# Recognition of a Steroidobacter fibronectin type III domain by a minibinder

The target was a fibronectin type III domain-containing protein from Steroidobacter sp.

Target sequence: TLPAFSINVVDVSSGGAELSWTPPTQNTDGSTLTNLAGYRIAYGTSPQAMTQSIQVANPGITRYTMDNLSPGTYYFAVRAYTSNGTQSSNSNVFSKVVQ

Starting binder sequence: GARILELKEYLFDDGTKAYDILYLDEKGNEWDIDIEFEENGIVTLNLDLISKEKKSYRPKGKYPFPYKPEEIEEKFKEILKLALEKIKELQ

Folding the sequences together gives this model.
């Protein structure tokens, strides 16, 4: 079972958002996490309904940059997943106003 | 030439079945083609352009479609064909 983890988000001034996170290294029981397979990013214009999803099927990637976003306020969260499909809970929710 | 470099398949514990395809287009650009079948009867195609220099994925399109669970294989083939057509339009 995967623990929750934290994301950091770095602003990108060219009409986008850049998310980054620290990879999880342990299961919730403290054992070494050996089957991390990637991340899923949830986002949308409502923190209660982040209905858009992006899959990053590469466990070595810990950053994702979005550009070409329409102006508005966006909310983001990330979860990790394993090769057998187990997912963590969402990270913290980050918001960004895109100009 | 253009070709699929990698295909990965996942069954998530929320019931979503996902296909993630690393695709090389004719201009040498790499794309992430992501096709997610959700239990609510919606499949979504996501197209992301990969920038290795910036270590980033750039969204280029997101397209939802209805589907029936018994038709997943047929629908996947249909959506993959659409993805390749959309990538050609975006080149």
């Amino acid at each position: 079972t995967l623990p929750a983890f934290s994301i950091n988000v770095v602003d990108v001034s060219s009409g986008g958002a850049e998310l980054s996170w620290t990879p999880p290294t342990q299961n919730t029981d403290g054992s070494t996490l050996t089957n991390l397979a990637g991340y899923r990013i949830a986002y949308g214009t409502s923190p209660q309904a982040m209905t858009q999803s992006i899959q990053v099927a590469n466990p070595g990637i810990t950053r994702y940059t979005m550009d070409n976003l329409s102006p508005g306020t966006y909310y983001f969260a990330v979860r990790a997943y394993t090769s057998n499909g187990t997912q963590s809970s969402n990270s913290n929710v980050f918001s960004k106003v895109v100009q | 030439g253009a070709r699929i470099l990698e295909l990965k398949e996942y069954l998530f514990d929320d019931g979503t079945k996902a296909y993630d395809i690393l695709y090389l287009d004719e201009k040498g650009n790499e794309w992430d083609i992501d096709i997610e079948f959700e239990e609510n009867g919606i499949v979504t195609l996501n197209l992301d352009l990969i920038s290795k220099e910036k270590k980033s994925y750039r969204p280029k399109g997101k397209y939802p479609f209805p589907y029936k669970p018994e038709e997943i294989e047929e629908k996947f083939k249909e959506i993959l064909k659409l993805a390749l057509e959309k990538i050609k339009e975006l080149q």

All structures and effects on binding described here were computed, and none has been tested by experiment.

## The binder's first and fifth strands

In the model, p.Lys62Tyr seemed to leave affinity intact relative to the starting design, which remained the reference, the best design so far. On the binder's fifth strand, Lys62 had hydrogen-bonded to the target's Gln52 and the backbone of its Ser53. Tyrosine lay against Gln52 instead, apparently an even exchange of polar bonds for packing.

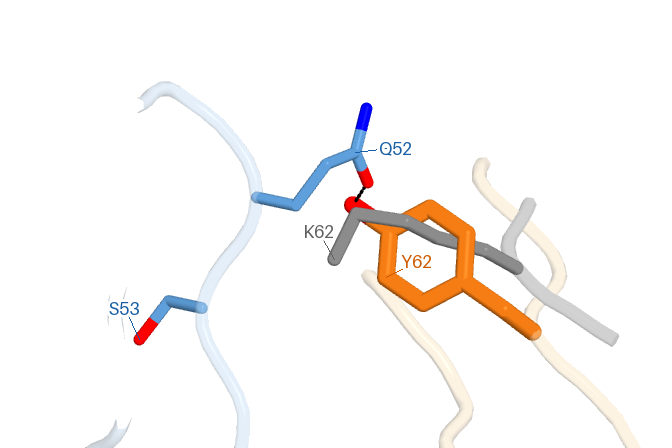
The p.Lys62Tyr mutation beside target Gln52 and Ser53, with the old side chain in gray, the new one in orange and target residues in blue. These views use one predicted model apiece and draw its polar contacts as dashes; the description keeps to bonds found in a majority of the models.

The p.Phe12Leu mutant was expected to bind less avidly than the reference and was set aside. Phe12, on the binder's first strand, had rested against target Arg40, Gln55, Tyr81, Gly85 and Gln87. The mutant could not be placed reliably, but a broad, flat ring probably covered this patch better than the smaller, branched leucine could.

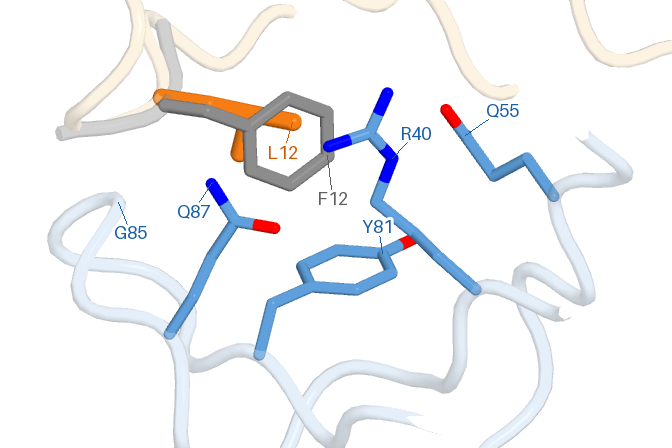
The p.Phe12Leu mutation with target Arg40, Gln55, Tyr81, Gly85 and Gln87.

All told, the p.Asp48His/p.Ser56Leu variant was predicted to bind more strongly, and it became the reference. On the binder's fourth strand, histidine kept the aspartate's hydrogen bond and packing with target Tyr64. On the fifth, Ser56 had only grazed target Thr65, whereas leucine lay across Arg63, Tyr64 and Thr65. Binder Tyr57 also gained contact with target Asn58, while binder Asp13 lost a hydrogen bond to target Gln87. The added nonpolar surface was a plausible cause, although neither mutation was tried alone.

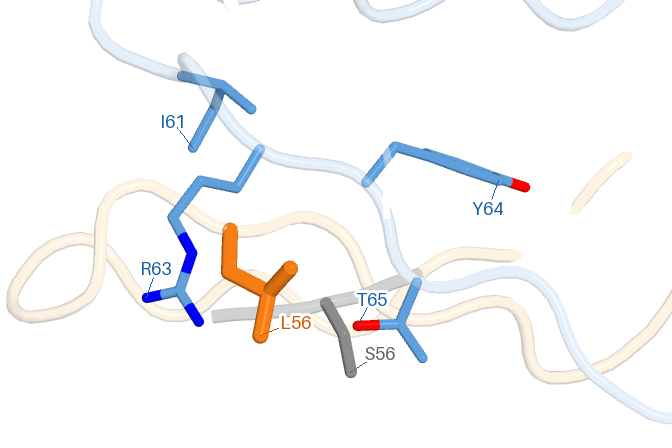
The p.Ser56Leu mutation with target Ile61, Arg63, Tyr64 and Thr65.

The combination p.Phe12Leu/p.His48Phe/p.Lys52Tyr seemed to leave predicted affinity intact and was not retained. Binder Leu12 kept only a glancing contact with target Arg40, and the salt bridge from binder Asp14 to that arginine disappeared. Binder Phe48 gave up the hydrogen bond to target Tyr64 but packed against both it and Ile54. In a binder loop, Tyr52 hydrogen-bonded to target Asn58, where lysine had made no steady contact. These gains may have offset the loss of the ring at position 12.

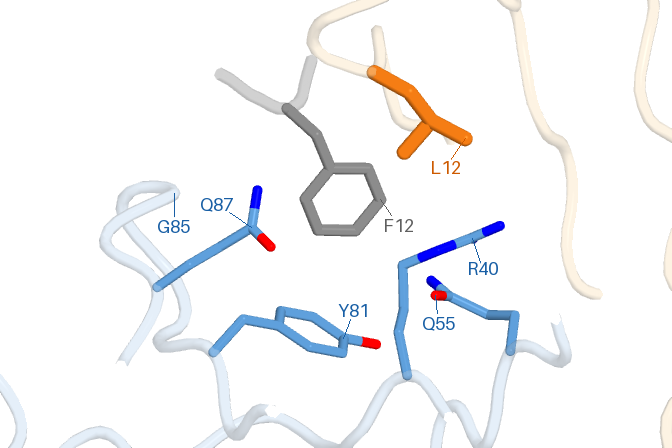
The p.Phe12Leu mutation in the combined mutant, with target Arg40, Gln55, Tyr81, Gly85 and Gln87.

The p.Asp13Asn/p.Asp32Ile mutant was expected to bind less avidly than the reference and was dropped. Binder Asp13, in the loop after the first strand, had only brushed target Gly85 and Gln87, and binder Asp32, on the third strand, had been similarly peripheral to target Gln55 and Ala57. Both mutations removed a negative charge, but the mutant had no dependable pose, and such faint contacts did not explain the decline.

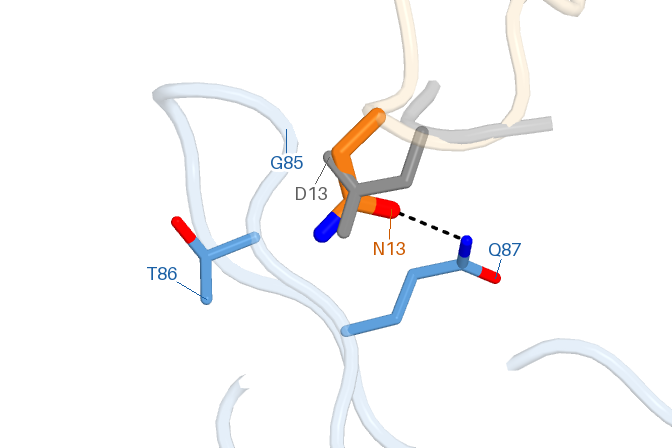
The p.Asp13Asn mutation near target Gly85, Thr86 and Gln87.

Overall, the p.Leu11Asn/p.Asp14Asn/p.Pro59Ala variant was predicted to bind far more weakly and was discarded. Binder Leu11 had scarcely reached target Asn84 and Gly85, but Asp14 had formed a salt bridge with target Arg40, and the fifth-strand Pro59 had packed against target Tyr64 and Thr65. No reliable complex emerged. Neutral asparagine could not preserve an ion pair, and alanine offered less surface than proline, so either change may have contributed.

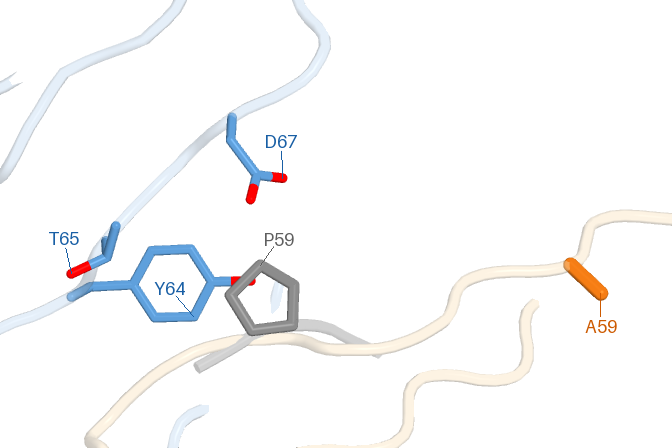
The p.Pro59Ala mutation with target Tyr64, Thr65 and Asp67, shown with the variant laid onto the earlier design's pose.

On its own, p.Pro59Phe seemed to diminish predicted affinity, so proline stayed. The binder's compact proline had fitted against target Tyr64 and Thr65, whereas the mutant's placement was uncertain. A bulky, wholly nonpolar ring may have been hard to accommodate beside this target strand.

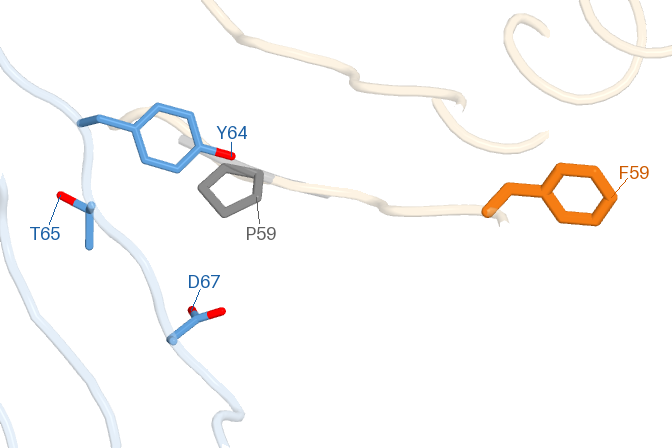
The p.Pro59Phe mutation with target Tyr64, Thr65 and Asp67, shown with the variant laid onto the earlier design's pose.

## The binder's third strand and target Gln55

The p.Asp34Ser/p.Glu36Asp mutant was expected to bind about as well as the reference, which was kept. Both binder positions remained in marginal contact with target Gln55, although the shorter Asp36 no longer reached target Arg40 or Ser53. Binder Lys62 also lost its bond to the Ser53 backbone. Since neither original side chain was closely engaged in this reference, shortening them presumably cost little.

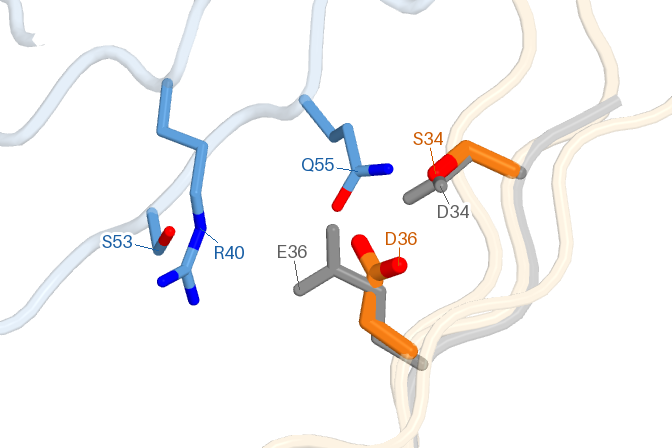
The p.Asp34Ser/p.Glu36Asp mutations with target Arg40, Ser53 and Gln55.

On balance, the p.Glu36Gly variant was predicted to bind more weakly and was not kept. Binder Glu36 had made only light contact with target Arg40, Ser53 and Gln55, yet without it the model found no convincing pose. Glycine is flexible and a poor strand former, so the cost may have lain in a less stable binder sheet.

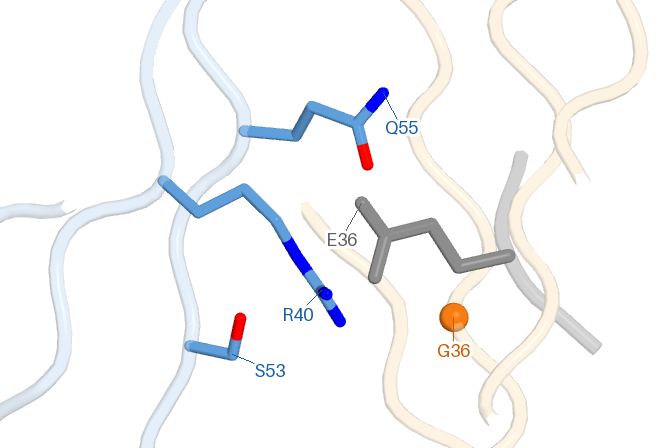
The p.Glu36Gly mutation with target Arg40, Ser53 and Gln55.

The mutation p.Asp34Asn seemed to enhance predicted affinity and was carried into the new reference. Where the binder's aspartate had merely skimmed target Gln55, asparagine formed a hydrogen bond. An amide can donate as well as accept such bonds and carries no charge to desolvate, which probably suited the neutral glutamine. The gain came despite lost contacts between binder Tyr10 and target Ser83, and between binder Lys62 and the target's Ser53 backbone.

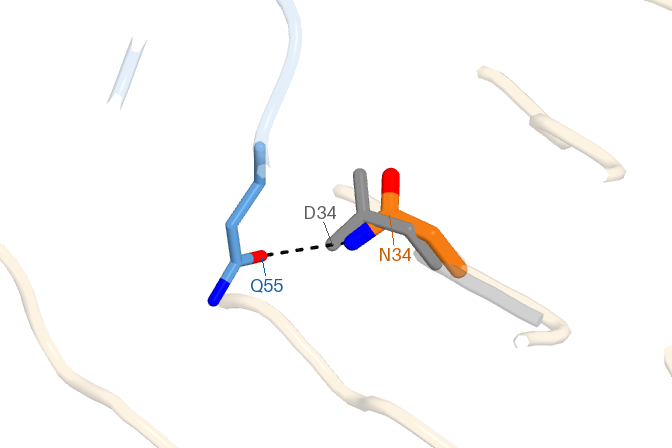
The p.Asp34Asn mutation facing target Gln55.

## The target strand from Gln52 to Gln55 and its neighbors

The p.Asp20Asn/p.Thr44Tyr/p.Lys62Tyr mutant was expected to bind less avidly than the reference and was rejected. On the binder's second strand, Asn20 kept the aspartate's packing against target Ala57 but lost its hydrogen bond to Gln55. Fourth-strand Tyr44, like threonine, found no steady partner, while binder Tyr62 both bonded to and packed against target Gln52. The binder's Asp13 and Asp14 gained hydrogen bonds around target Gly85 and Gln87, but its Lys54 and Lys55 lost backbone bonds to target Arg63 and Thr62. Weakened pairing between the two proteins' strands may have outweighed the gains.

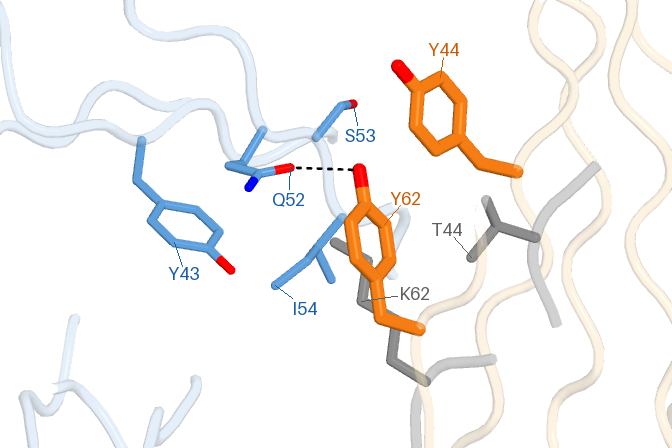
The p.Thr44Tyr/p.Lys62Tyr mutations with target Tyr43, Gln52, Ser53 and Ile54.

Taken as a whole, the p.Asp20Asn/p.Pro59Leu variant was predicted to bind far more weakly and was abandoned. The mutations altered binder Asp20, which had engaged target Gln55 and Ala57, and binder Pro59, which had lain against target Tyr64 and Thr65. Without a trustworthy pose, the damage could not be apportioned, although leucine, like phenylalanine earlier, put a larger nonpolar group at position 59.

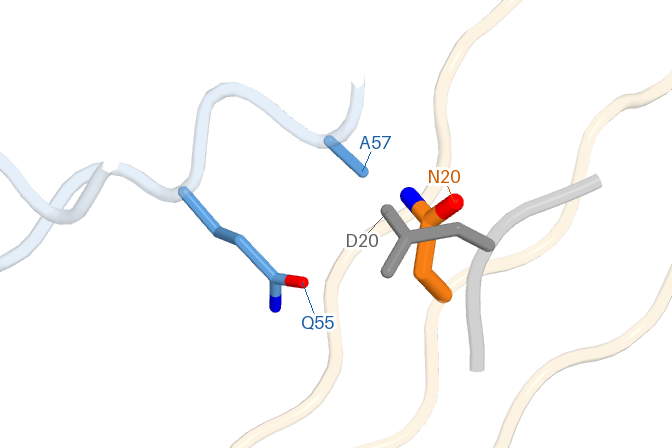
The p.Asp20Asn mutation with target Gln55 and Ala57.

The set p.Thr44Tyr/p.Pro59Leu/p.Lys62Tyr seemed to diminish predicted affinity greatly, and the reference stood. The binder shifted on the target. Its Tyr44 now packed against target Gln52 and Ser53 and bonded to the Thr51 backbone, but its Tyr62 had no steady contact, and its Leu59 touched target Tyr64 without Thr65. Backbone bonds from binder Lys54 and Lys55 to target Thr62 and Arg63 were lost, suggesting that the new side-chain contacts were poor compensation for disturbed strand pairing.

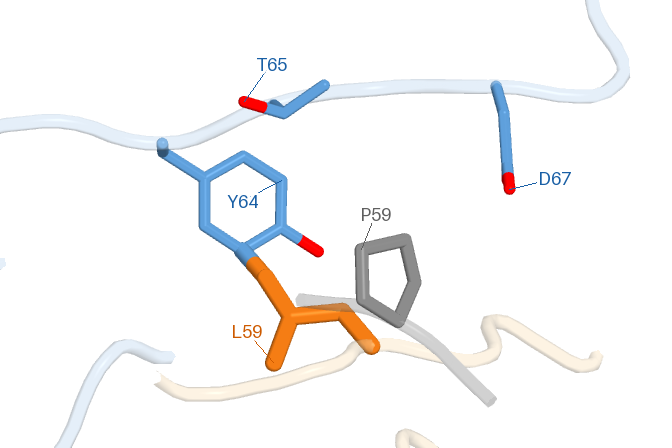
The p.Pro59Leu mutation with target Tyr64, Thr65 and Asp67.

The p.Thr44Tyr/p.Lys62Tyr mutant was expected to bind less avidly than the reference and was also set aside. Binder Tyr44 only grazed target Thr51. Binder Tyr62 kept the lysine's hydrogen bond to target Gln52, adding packing there and a bond to the Ser53 backbone. However, backbone bonds to target Thr62 and Arg63 were again lost, as was the bond from binder Asp20 to target Gln55. Because Tyr62 alone had been neutral in the starting design, Tyr44 was the likelier liability. The milder decline than in the preceding mutant also implicated Leu59 in that larger loss.

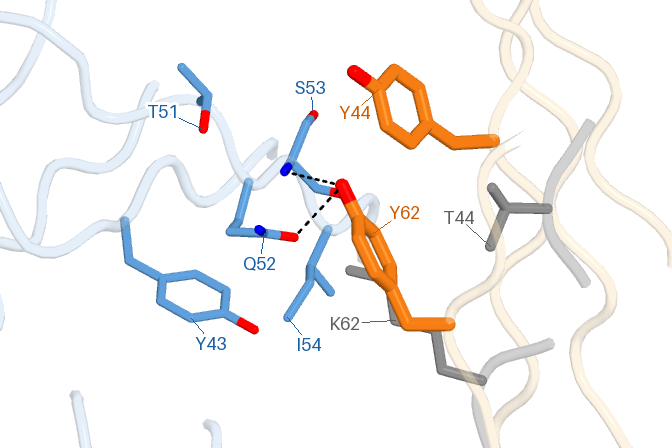
The p.Thr44Tyr/p.Lys62Tyr mutations with target Tyr43, Thr51, Gln52, Ser53 and Ile54.

## The surface around target Tyr64 and Arg40

All told, the p.Thr16Val/p.His48Asn/p.Pro59Gln variant was predicted to bind more strongly, and it replaced the reference. On the binder's second strand, Val16 was as peripheral to target Arg40 as threonine had been, and binder Asn48 preserved the hydrogen bond and packing with target Tyr64. Binder Gln59 packed against target Tyr64 and Met66 and formed a backbone hydrogen bond with Thr65, while the adjacent binder Arg58 gained a salt bridge to target Asp67. Proline lacks a backbone NH, so replacing it may have extended the strand pairing. That could not be the whole explanation, since mutants with alanine, phenylalanine or leucine there had fared poorly. Glutamine's flexible, polar side chain may have mattered, but its contribution was not isolated.

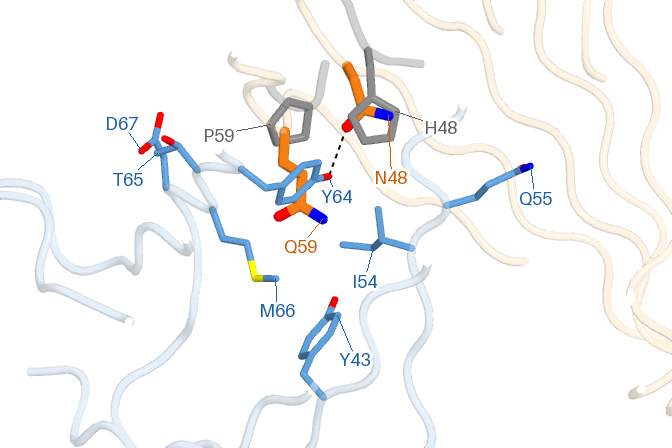
The p.His48Asn/p.Pro59Gln mutations with target Tyr43, Ile54, Gln55, Tyr64, Thr65, Met66 and Asp67.

Together, p.Val16Thr/p.Glu36Met/p.Lys62Tyr seemed to enhance predicted affinity, and all were carried forward. The restored binder Thr16 hydrogen-bonded to target Arg40, which valine's side chain could not do. Binder Met36 traded the glutamate's bond to the target's Gln55 backbone for packing against Ser53. Binder Tyr62 only brushed target Gln52 and Ser53, where lysine had been more closely engaged. Binder Asn46 and Gln59 also gained hydrogen bonds to target Tyr64. The benefit may therefore have come from a better overall fit, with no single mutation demonstrably responsible.

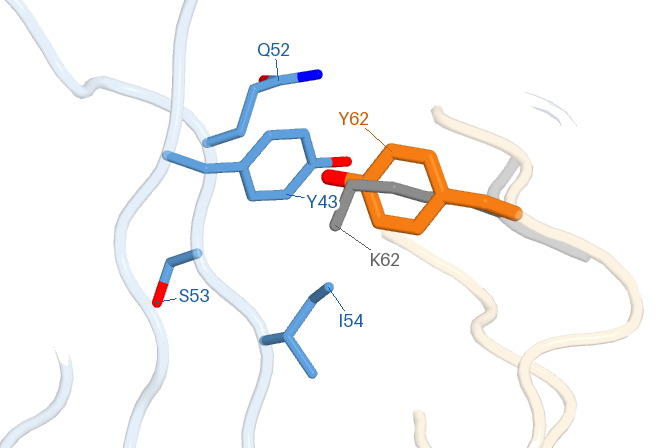
The p.Lys62Tyr mutation with target Tyr43, Gln52, Ser53 and Ile54.

The p.Asp20Asn/p.Asn48His/p.Gln59Leu mutant was expected to bind less avidly than the reference and was not adopted. Binder Asn20 and His48 reproduced their predecessors' contacts. Binder Leu59 retained the packing and the backbone bond to target Thr65, but could not hydrogen-bond to the Tyr64 side chain. Bonds from binder Lys8, Thr16 and Asn46 to target Ala57, Arg40 and Tyr64, respectively, also vanished, despite added contacts near target Gly85 and Gln87. This was consistent with a preference for a polar side chain at position 59, without proving it.

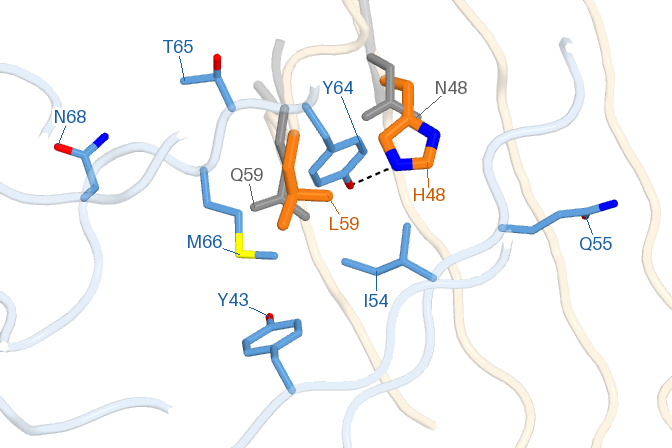
The p.Asn48His/p.Gln59Leu mutations with target Tyr43, Ile54, Gln55, Tyr64, Thr65, Met66 and Asn68.

## The complete interface

The best design differed from the start by p.Asp34Asn/p.Glu36Met/p.Asp48Asn/p.Ser56Leu/p.Pro59Gln/p.Lys62Tyr. It was predicted to bind far more strongly than the starting design, and its interface was modeled with confidence.

Final binder sequence: GARILELKEYLFDDGTKAYDILYLDEKGNEWDINIMFEENGIVTLNLNLISKEKKLYRQKGYYPFPYKPEEIEEKFKEILKLALEKIKELQ

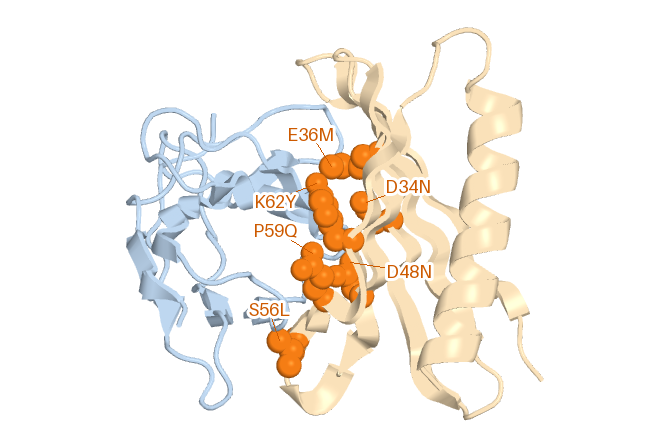
The final complex, with the target in pale blue, the binder in pale orange and side chains that differ from the start as orange spheres.

The predictions favored a binder whose fifth strand paired, backbone to backbone, with target Thr62, Arg63 and Thr65. Along that strand, the preferred design used Leu56 and Tyr57 for nonpolar packing and Arg58 for a salt bridge to target Asp67. Target Tyr64 was best served by side chains that could hydrogen-bond to it, namely binder Asn46, Asn48 and Gln59, with the latter pair also packing against it.

Across the rest of the site, the models favored aromatic rings at binder positions 10 and 12 over target Tyr81, and an acidic Asp14 and hydroxyl-bearing Thr16 beside target Arg40. Target Gln55 suited a neutral amide at binder position 34, supported by Asp20. Binder Met36 supplied packing against target Ser53, while position 62 accepted either lysine or tyrosine.

The predictions argued against shrinking binder Phe12 without compensation, placing glycine at 36, or putting large nonpolar side chains at 59. Tyrosine at 44 and loss of the charge at 14 were also suspect, though both were seen only in combinations. Above all, the models disfavored gaining side-chain contacts at the expense of backbone pairing with the target.